Substitutions in a nanobody directed at a Pasteurella testudinis DUF596 protein

The starting design is a 120-residue nanobody that meets its target, a DUF596 domain-containing protein from Pasteurella testudinis, with all three CDR loops and part of its framework. Every structure and outcome here is computed by structure prediction, and none is measured. Residues are numbered sequentially along each chain, not by an antibody scheme.

Target: MKKIKMDILAKSKGRTFIFLFNYFQQSYGCIEDNPRIKDLFLDFIVELMDKGELRLAYKGEYLIGSHREQVDTLKKAWPTHYNEDDPLFDIDNLWWYAYAPAGPVWIYENGDLIWECPA

Starting nanobody: QVQLQESGGGLVQAGGSLRLSCAASGSVFFSNPMGWYRQAPGKEREFVAGIKFSGSANYADSVKGRFTISRDNDTVYLQMNSLKPEDTAVYYCAARVLVSRRTLTGETYWGQGTQVTVSS

In silico complex, binder last:
Amino acid sequence: MKKIKMDILAKSKGRTFIFLFNYFQQSYGCIEDNPRIKDLFLDFIVELMDKGELRLAYKGEYLIGSHREQVDTLKKAWPTHYNEDDPLFDIDNLWWYAYAPAGPVWIYENGDLIWECPA
Amino acid sequence: QVQLQESGGGLVQAGGSLRLSCAASGSVFFSNPMGWYRQAPGKEREFVAGIKFSGSANYADSVKGRFTISRDNDTVYLQMNSLKPEDTAVYYCAARVLVSRRTLTGETYWGQGTQVTVSS
């Protein structure tokens, strides 16, 4: 995994996907400027799952299926339209915080788990 | 829980520059958008500039090209160039903080304000 991705992971591990996504944007570009940022971020989640850094879960239960199939569930649910009426509005933070159908269970090398998925 | 402290206001002649700072403190989610609003006497508080944790910035039309917002973690800066008498106002730092997953509520936290006066 590239140094940039390792840095993003280090800053974000143990936290909600809000942090992972915002740090990802700081390095790879903002969603407002690059419409492909969502897909690139979801690919990064698959990479982290493949490397055993996290699993996806919702309300205490792990998602089933291949890593790509699980992440596709996130892709289908992620908002495709943004309202710009509130100048401090961040629909993606709200979505990851409240509406996302899964979140991370972080896996540490000693086997410890940190559950930051929706309860 | 979030406390916002503005600094950098003052008196300046038209055409001059000021740099405002806002330091956020407290134990809350600091990945939220932050920004600046202003309120002149007898007017409604109006949006000036905002910045997301991602670094994405947005501006009111009246300040675009003259003001630059930037962010270093939990400190937000507003560089104000080419100041006009119409920019005279109290400038407020603001942060929108998500406070509950269950109820989907967010709150806007405000600083106490810093006076900017632009003389002609």
């Amino acid at each position: 995994m590239k140094k940039i991705k390792m840095d993003i992971l280090a800053k974000s591990k143990g936290r909600t996907f809000i942090f992972l996504f915002n740090y990802f944007q700081q390095s790879y570009g903002c969603i407002e400027d690059n419409p492909r940022i969502k897909d690139l971020f979801l690919d990064f989640i698959v990479e982290l799952m493949d490397k055993g850094e996290l699993r996806l879960a919702y309300k205490g239960e792990y998602l089933i299926g291949s890593h790509r199939e699980q992440v596709d569930t996130l892709k289908k649910a992620w908002p495709t339209h943004y309202n710009e009426d509130d100048p401090l509005f961040d629909i993606d933070n709200l979505w990851w915080y409240a509406y996302a159908p899964a979140g991370p269970v972080w896996i540490y090398e000693n086997g410890d788990l940190i559950w930051e998925c929706p309860a | 829980q979030v406390q916002l402290q503005e600094s950098g206001g003052g008196l300046v002649q038209a055409g001059g520059s000021l740099r405002l700072s806002c330091a956020a403190s407290g134990s809350v989610f600091f990945s939220n958008p932050m920004g600046w609003y202003r309120q002149a006497p007898g007017k409604e508080r109006e949006f000036v500039a905002g910045i997301k944790f991602s670094g994405s910035a947005n501006y009111a039309d009246s300040v675009k090209g003259r003001f630059t917002i930037s962010r270093d973690n939990d400190t937000v800066y507003l560089q104000m160039n080419s100041l006009k008498p119409e920019d005279t106002a109290v400038y407020y730092c603001a942060a929108r903080v998500l406070v509950s997953r269950r109820t989907l509520t967010g709150e806007t936290y405000w600083g106490q304000g810093t006076q900017v006066t632009v003389s002609s």

Binder S31 and F53 lie against a target helix bearing F19, N22 and Y23, while binder K52 forms a salt bridge with target E32. Binder P33, Y37 and F47 surround the target loop at P87 and L88. In CDR3, L98, R101 and L104 meet the target helix running through N93, L94, Y97 and Y99. This is the initial working design, and each variant is built on and compared with the working design of the moment.

The first variant is S31->D/S56->G/V99->K. In CDR1, S31 touches target F19 and makes a backbone hydrogen bond to target N93. In CDR2, S56 meets target C30 and hydrogen-bonds to target E32, while V99 in CDR3 has no steady partner. The modelled interaction gets much weaker. No reliable pose emerges, so the responsible substitution cannot be identified.

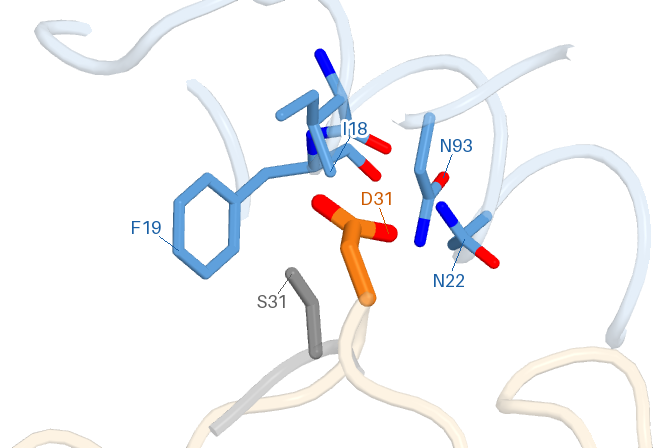
S31->D near target I18, F19, N22 and N93, with the variant laid onto the earlier pose, the old side chain gray, the new one orange and target residues blue. Only one of the repeated predictions is pictured each time, with dashes for its possible hydrogen bonds; the text follows the consensus of the predictions, so the two can differ.

F29->D/G35->A/V99->H changes two residues without steady contacts and the CDR1 glycine, which grazes target L88. This variant comes out far behind in the prediction. Its placement is uncertain, and the few original contacts do not explain why.

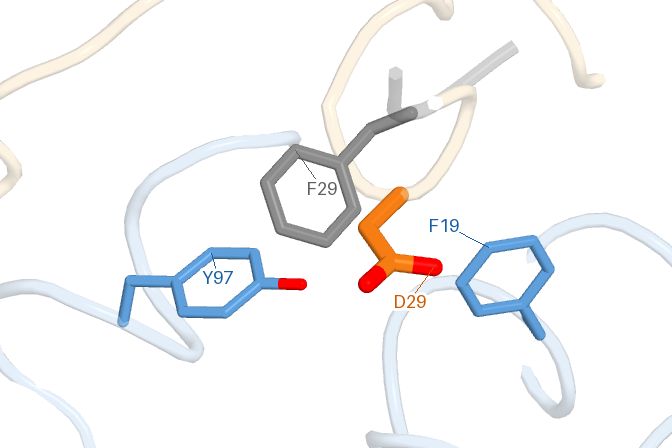
F29->D with target F19 and Y97.

S31->P alters only the serine beside target F19 and N93. It is predicted to stabilize the complex greatly and becomes the working design. Proline keeps the backbone bond to target N93 and rests against target I18, F19 and N22. Its nonpolar ring probably fits this helical surface better, and may also stiffen CDR1.

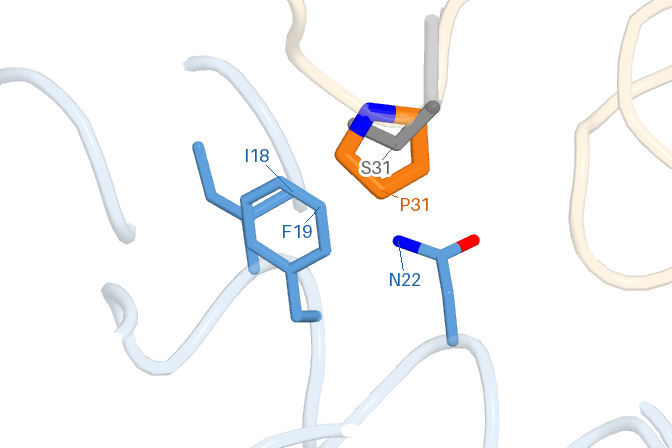
S31->P with target I18, F19 and N22.

P31->D/S100->M/R101->F replaces that proline and two CDR3 residues that hydrogen-bond to target Y97, with R101 also bonding to the backbone of target C117. The result is expected to be a much weaker binder. D31 retains target I18 and N93 but loses F19 and N22, and neither new CDR3 residue finds a steady partner. Losses in both loops may contribute.

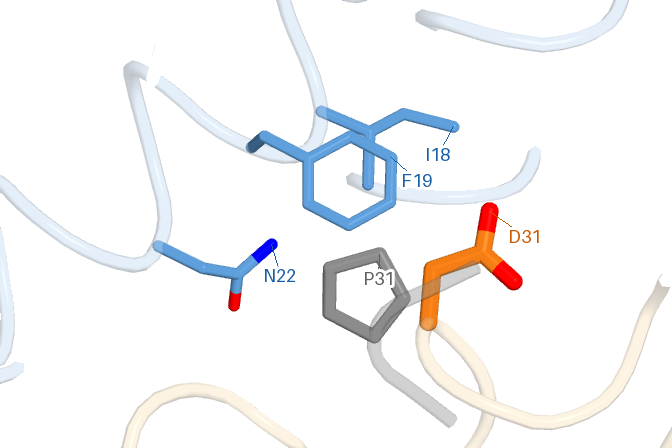
P31->D with target I18, F19 and N22.

In F53->W/R96->K/L98->V, the original F53 contacts target N22, Y23 and Q26. Binder R96 forms a salt bridge with target D86, and binder L98 lies against target N93, L94 and Y97. The modelled interaction weakens sharply, leaving no dependable pose. Each substitution preserves chemical class, so exact shape may matter at one or more of these sites.

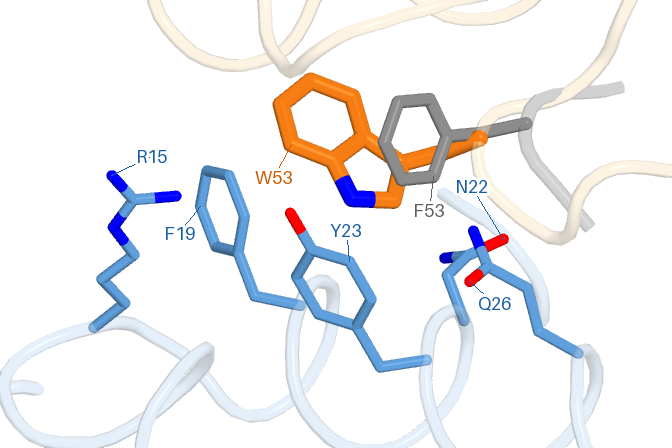
F53->W with target R15, F19, N22, Y23 and Q26.

P33->E changes a CDR1 proline nestled against target L88, F89 and D90. It is predicted to destabilize the complex severely, and the binder has no clear placement. A carboxylate is plausibly a poor match for two hydrophobic residues and an aspartate.

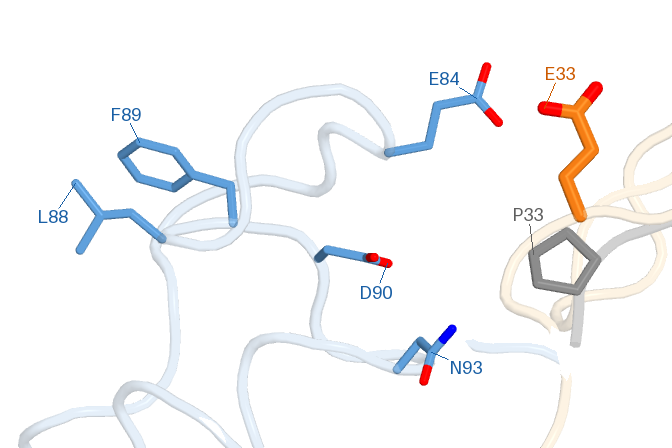
P33->E with target E84, L88, F89, D90 and N93.

P31->Y/P33->V/F53->R replaces both prolines, along with the phenylalanine beside target N22 and Y23. The variant falls far behind in the prediction. No pose can be trusted, and the effects of disturbing these established contacts cannot be separated.

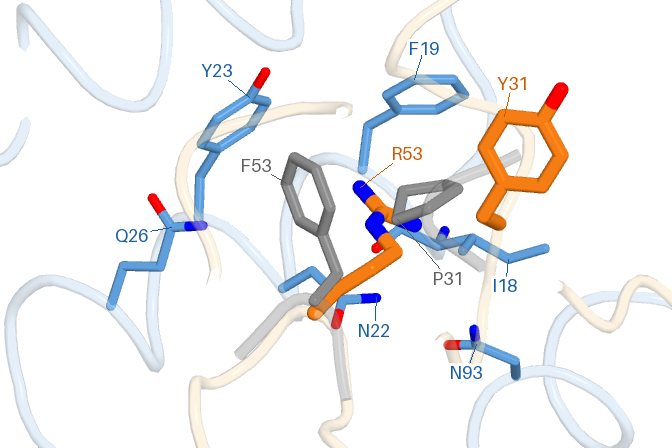
F53->R and P31->Y, laid onto the earlier pose, with target I18, F19, N22, Y23, Q26 and N93.

F29->L/G35->Y/R101->M alters residues that, in the working design, meet target F19, L88 and Y97, respectively. A much weaker binder is expected. M101 still touches target Y97 but makes no hydrogen bonds, L29 only brushes target F19, and Y35 has no steady contact. The pose shifts, pulling binder P33 off target L88, perhaps because tyrosine needs more room than glycine.

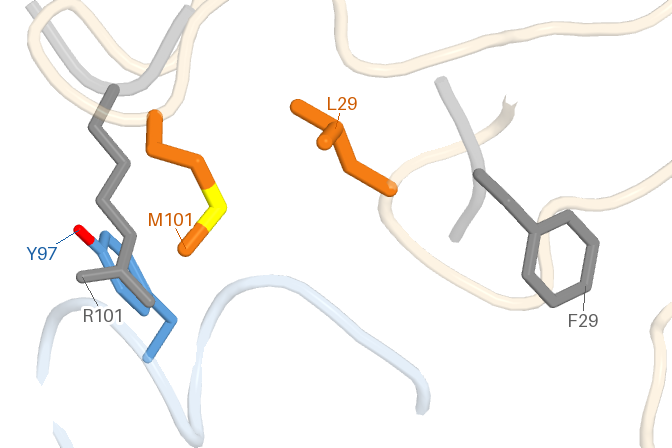
R101->M and F29->L with target Y97, the earlier binder laid onto the new pose.

P31->N exchanges the ring against target I18, F19 and N22 for a polar amide. The modelled interaction becomes far weaker, with no settled pose. This supports the inference that proline's compact nonpolar shape, or its rigidity, suits the site.

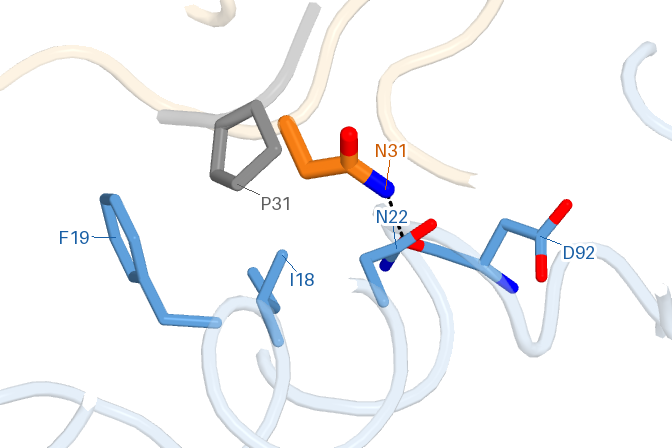
P31->N with target I18, F19, N22 and D92.

G35->Q/G50->N/L98->M enlarges two glycines at the edge of target L88 and replaces the leucine against target N93, L94 and Y97. Together these are predicted to destabilize the complex strongly. The binder moves, M98 keeps only target L94, and neither amide gains a steady contact. The glycines may leave room for the target loop, although neither is tested alone.

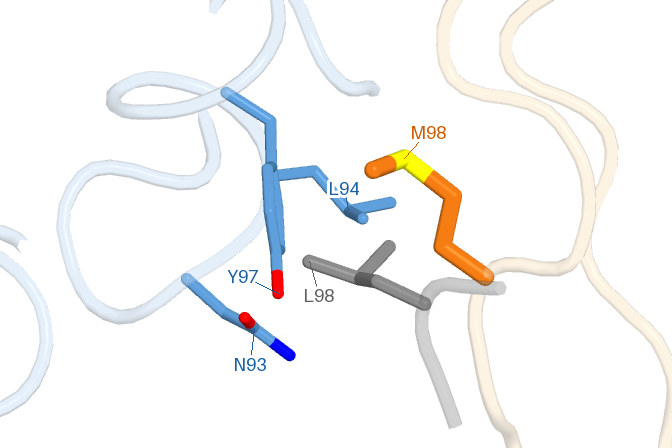
L98->M with target N93, L94 and Y97.

F30->S shortens a CDR1 side chain touching target I18. It comes out well behind in the prediction. Serine still reaches target I18, but binder R101 loses a backbone bond to target Y97, and binder L104 moves from target Y99 to L94. The cost therefore seems indirect, arising in CDR3.

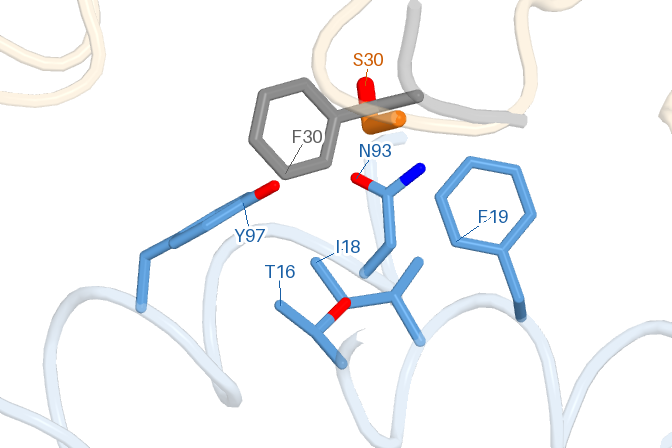
F30->S with target T16, I18, F19, N93 and Y97.

F30->L puts an aliphatic side chain at the same site beside target I18. The modelled interaction is essentially unchanged, and the working design keeps F30. Leucine touches target I18 and Y97, suggesting that an aromatic ring is unnecessary here.

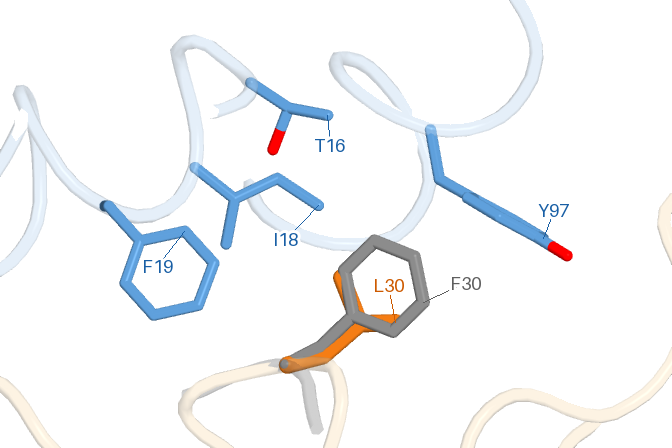
F30->L with target T16, I18, F19 and Y97.

F30->S/S56->Y/N58->T combines serine at position 30 with substitutions in CDR2, where S56 meets target C30 and E32, and N58 hydrogen-bonds to the backbone of target P87. This variant is expected to be a stronger binder, and all three substitutions enter the working design. Y56 spreads across target C30, E32 and D33, and binder T105 gains target F89, while T58 has no steady contact and S30 only skims target F19. Because F30->S alone is unfavorable in the prediction, the CDR2 pair apparently compensates for it. The broad tyrosine ring is a plausible cause but is not isolated.

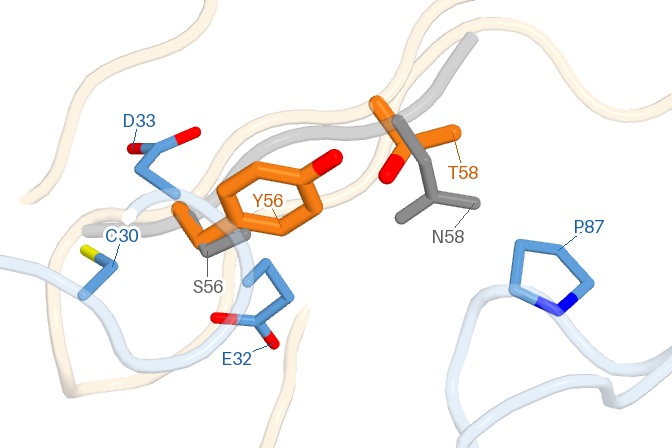
S56->Y and N58->T with target C30, E32, D33 and P87.

S100->D changes a CDR3 serine that now only grazes target Y97. It comes out level in the prediction and is not carried forward. Binder D100 and R101 each gain a backbone hydrogen bond to target Y97, so added bonds need not bring a predicted benefit.

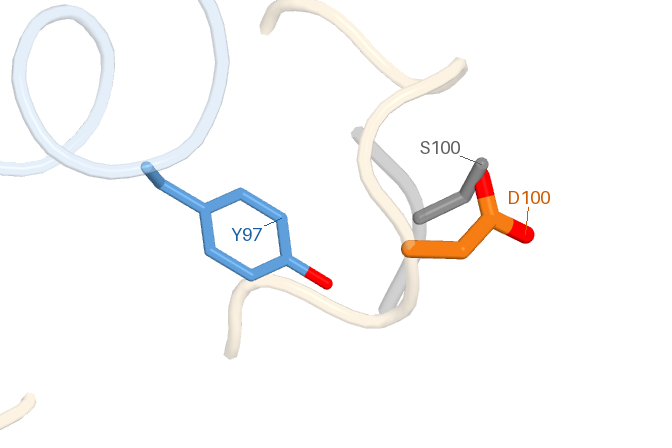
S100->D with target Y97.

S54->K lengthens a CDR2 residue that touches target Q25 and bonds through its backbone to target N22. The modelled interaction gets much weaker. Lysine forms salt bridges with target E32 and D92, but the pose shifts, separating binder P33 and Y37 from target L88 and binder P31 from its bond to target N93. The new charge pairs apparently cannot repay those losses.

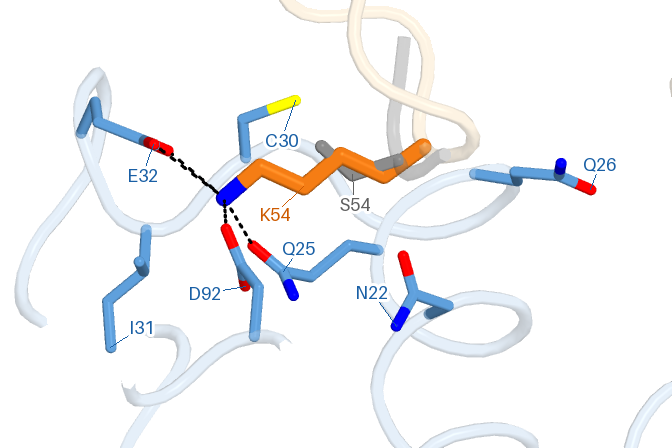
S54->K with target N22, Q25, Q26, C30, I31, E32 and D92.

V28->T/S100->D/E107->K pairs the aspartate near target Y97 with substitutions at two positions lacking steady contacts. The combination is predicted to destabilize the complex greatly. None of the new residues holds the target, and a shifted pose takes binder P31 away from target I18, F19 and N22. Since S100->D alone is tolerated, the other substitutions are implicated, though their contacts offer no explanation.

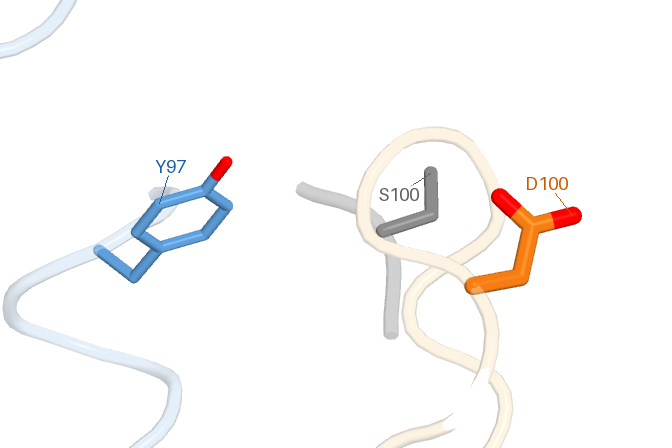
S100->D with target Y97.

S100->Y places a large ring where serine lightly meets target Y97. The prediction puts it far behind. Tyrosine finds no steady partner, and the binder slides, losing its P33 and Y37 contacts with target L88. The bulk may disturb the shape of CDR3.

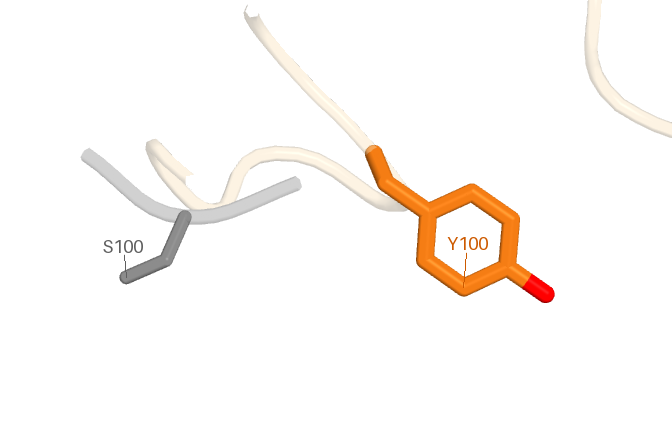
S100->Y with the earlier binder laid onto the new pose and no target residue near enough to draw.

P33->K/S54->H/R101->D alters residues that touch target L88, Q25 and Y97, respectively. This is expected to be a far weaker binder. K33 bonds to the backbone of target P87, and H54 reaches target N22, Q25, Q26 and C30, but D101 scarcely meets target Y97 and loses arginine's hydrogen bond. That loss may outweigh the gains, though no substitution is isolated.

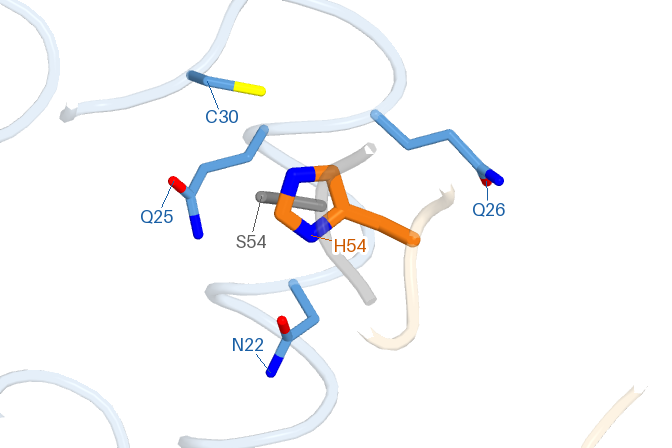
S54->H with target N22, Q25, Q26 and C30.

S100->G removes the side chain at the edge of target Y97. The modelled interaction weakens greatly. Glycine makes no steady contact, and the binder slips off target L88 much as it does with tyrosine. Since serine and aspartate are both tolerated, a small polar side chain may help hold CDR3 in shape.

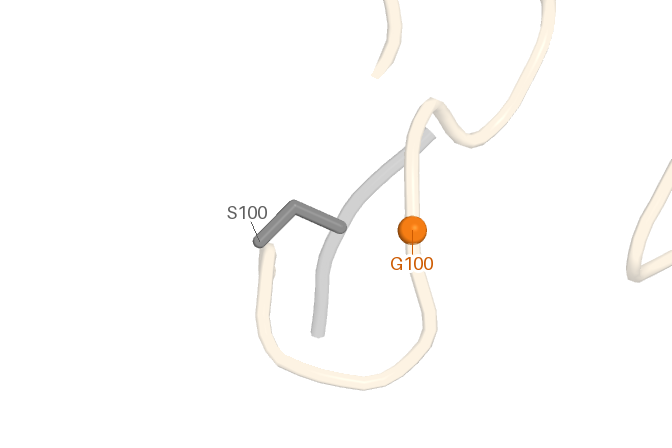
S100->G with the earlier binder laid onto the new pose and no target residue within drawing range.

The best design overall carries F30->S/S31->P/S56->Y/N58->T. It has a confidently modelled interface and is predicted to bind much more strongly than the starting nanobody.

Final nanobody: QVQLQESGGGLVQAGGSLRLSCAASGSVFSPNPMGWYRQAPGKEREFVAGIKFSGYATYADSVKGRFTISRDNDTVYLQMNSLKPEDTAVYYCAARVLVSRRTLTGETYWGQGTQVTVSS

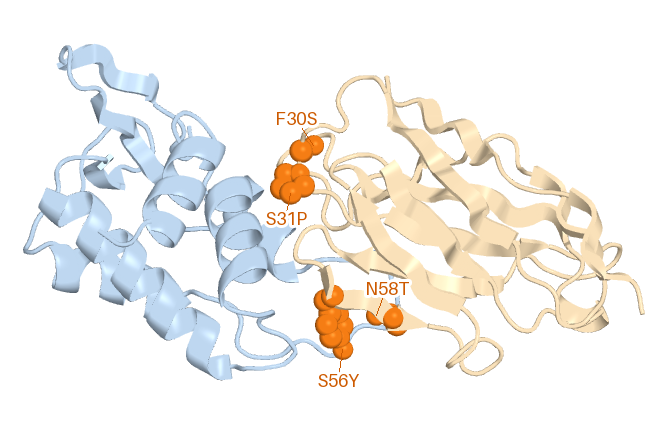
The final complex, with the target pale blue, the binder pale orange and side chains that differ from the start as orange spheres.

For this target, the predictions favor proline at binder position 31, against target I18, F19 and N22, and proline at 33, which joins binder Y37 against target L88. In CDR2, they favor retaining K52 for target E32, aromatic F53 for target N22 and Y23, and a small residue at 54. Tyrosine at 56, over target C30 to D33, is supported as part of a combination. In CDR3, the preferred design has R96 for target D86, hydrophobic L98 and hydrogen-bonding R101 for the target helix around Y97, and a small polar residue at 100.

The predictions disfavor asparagine at binder position 31, glutamate at 33, lysine at 54, glycine or tyrosine at 100, and serine at 30 without the accompanying CDR2 substitutions. Enlarging binder G35 or G50 also looks risky, on evidence from combinations only. Above all, they favor keeping the hold on target F19, L88 and N93 over new salt bridges that come with a displaced binder.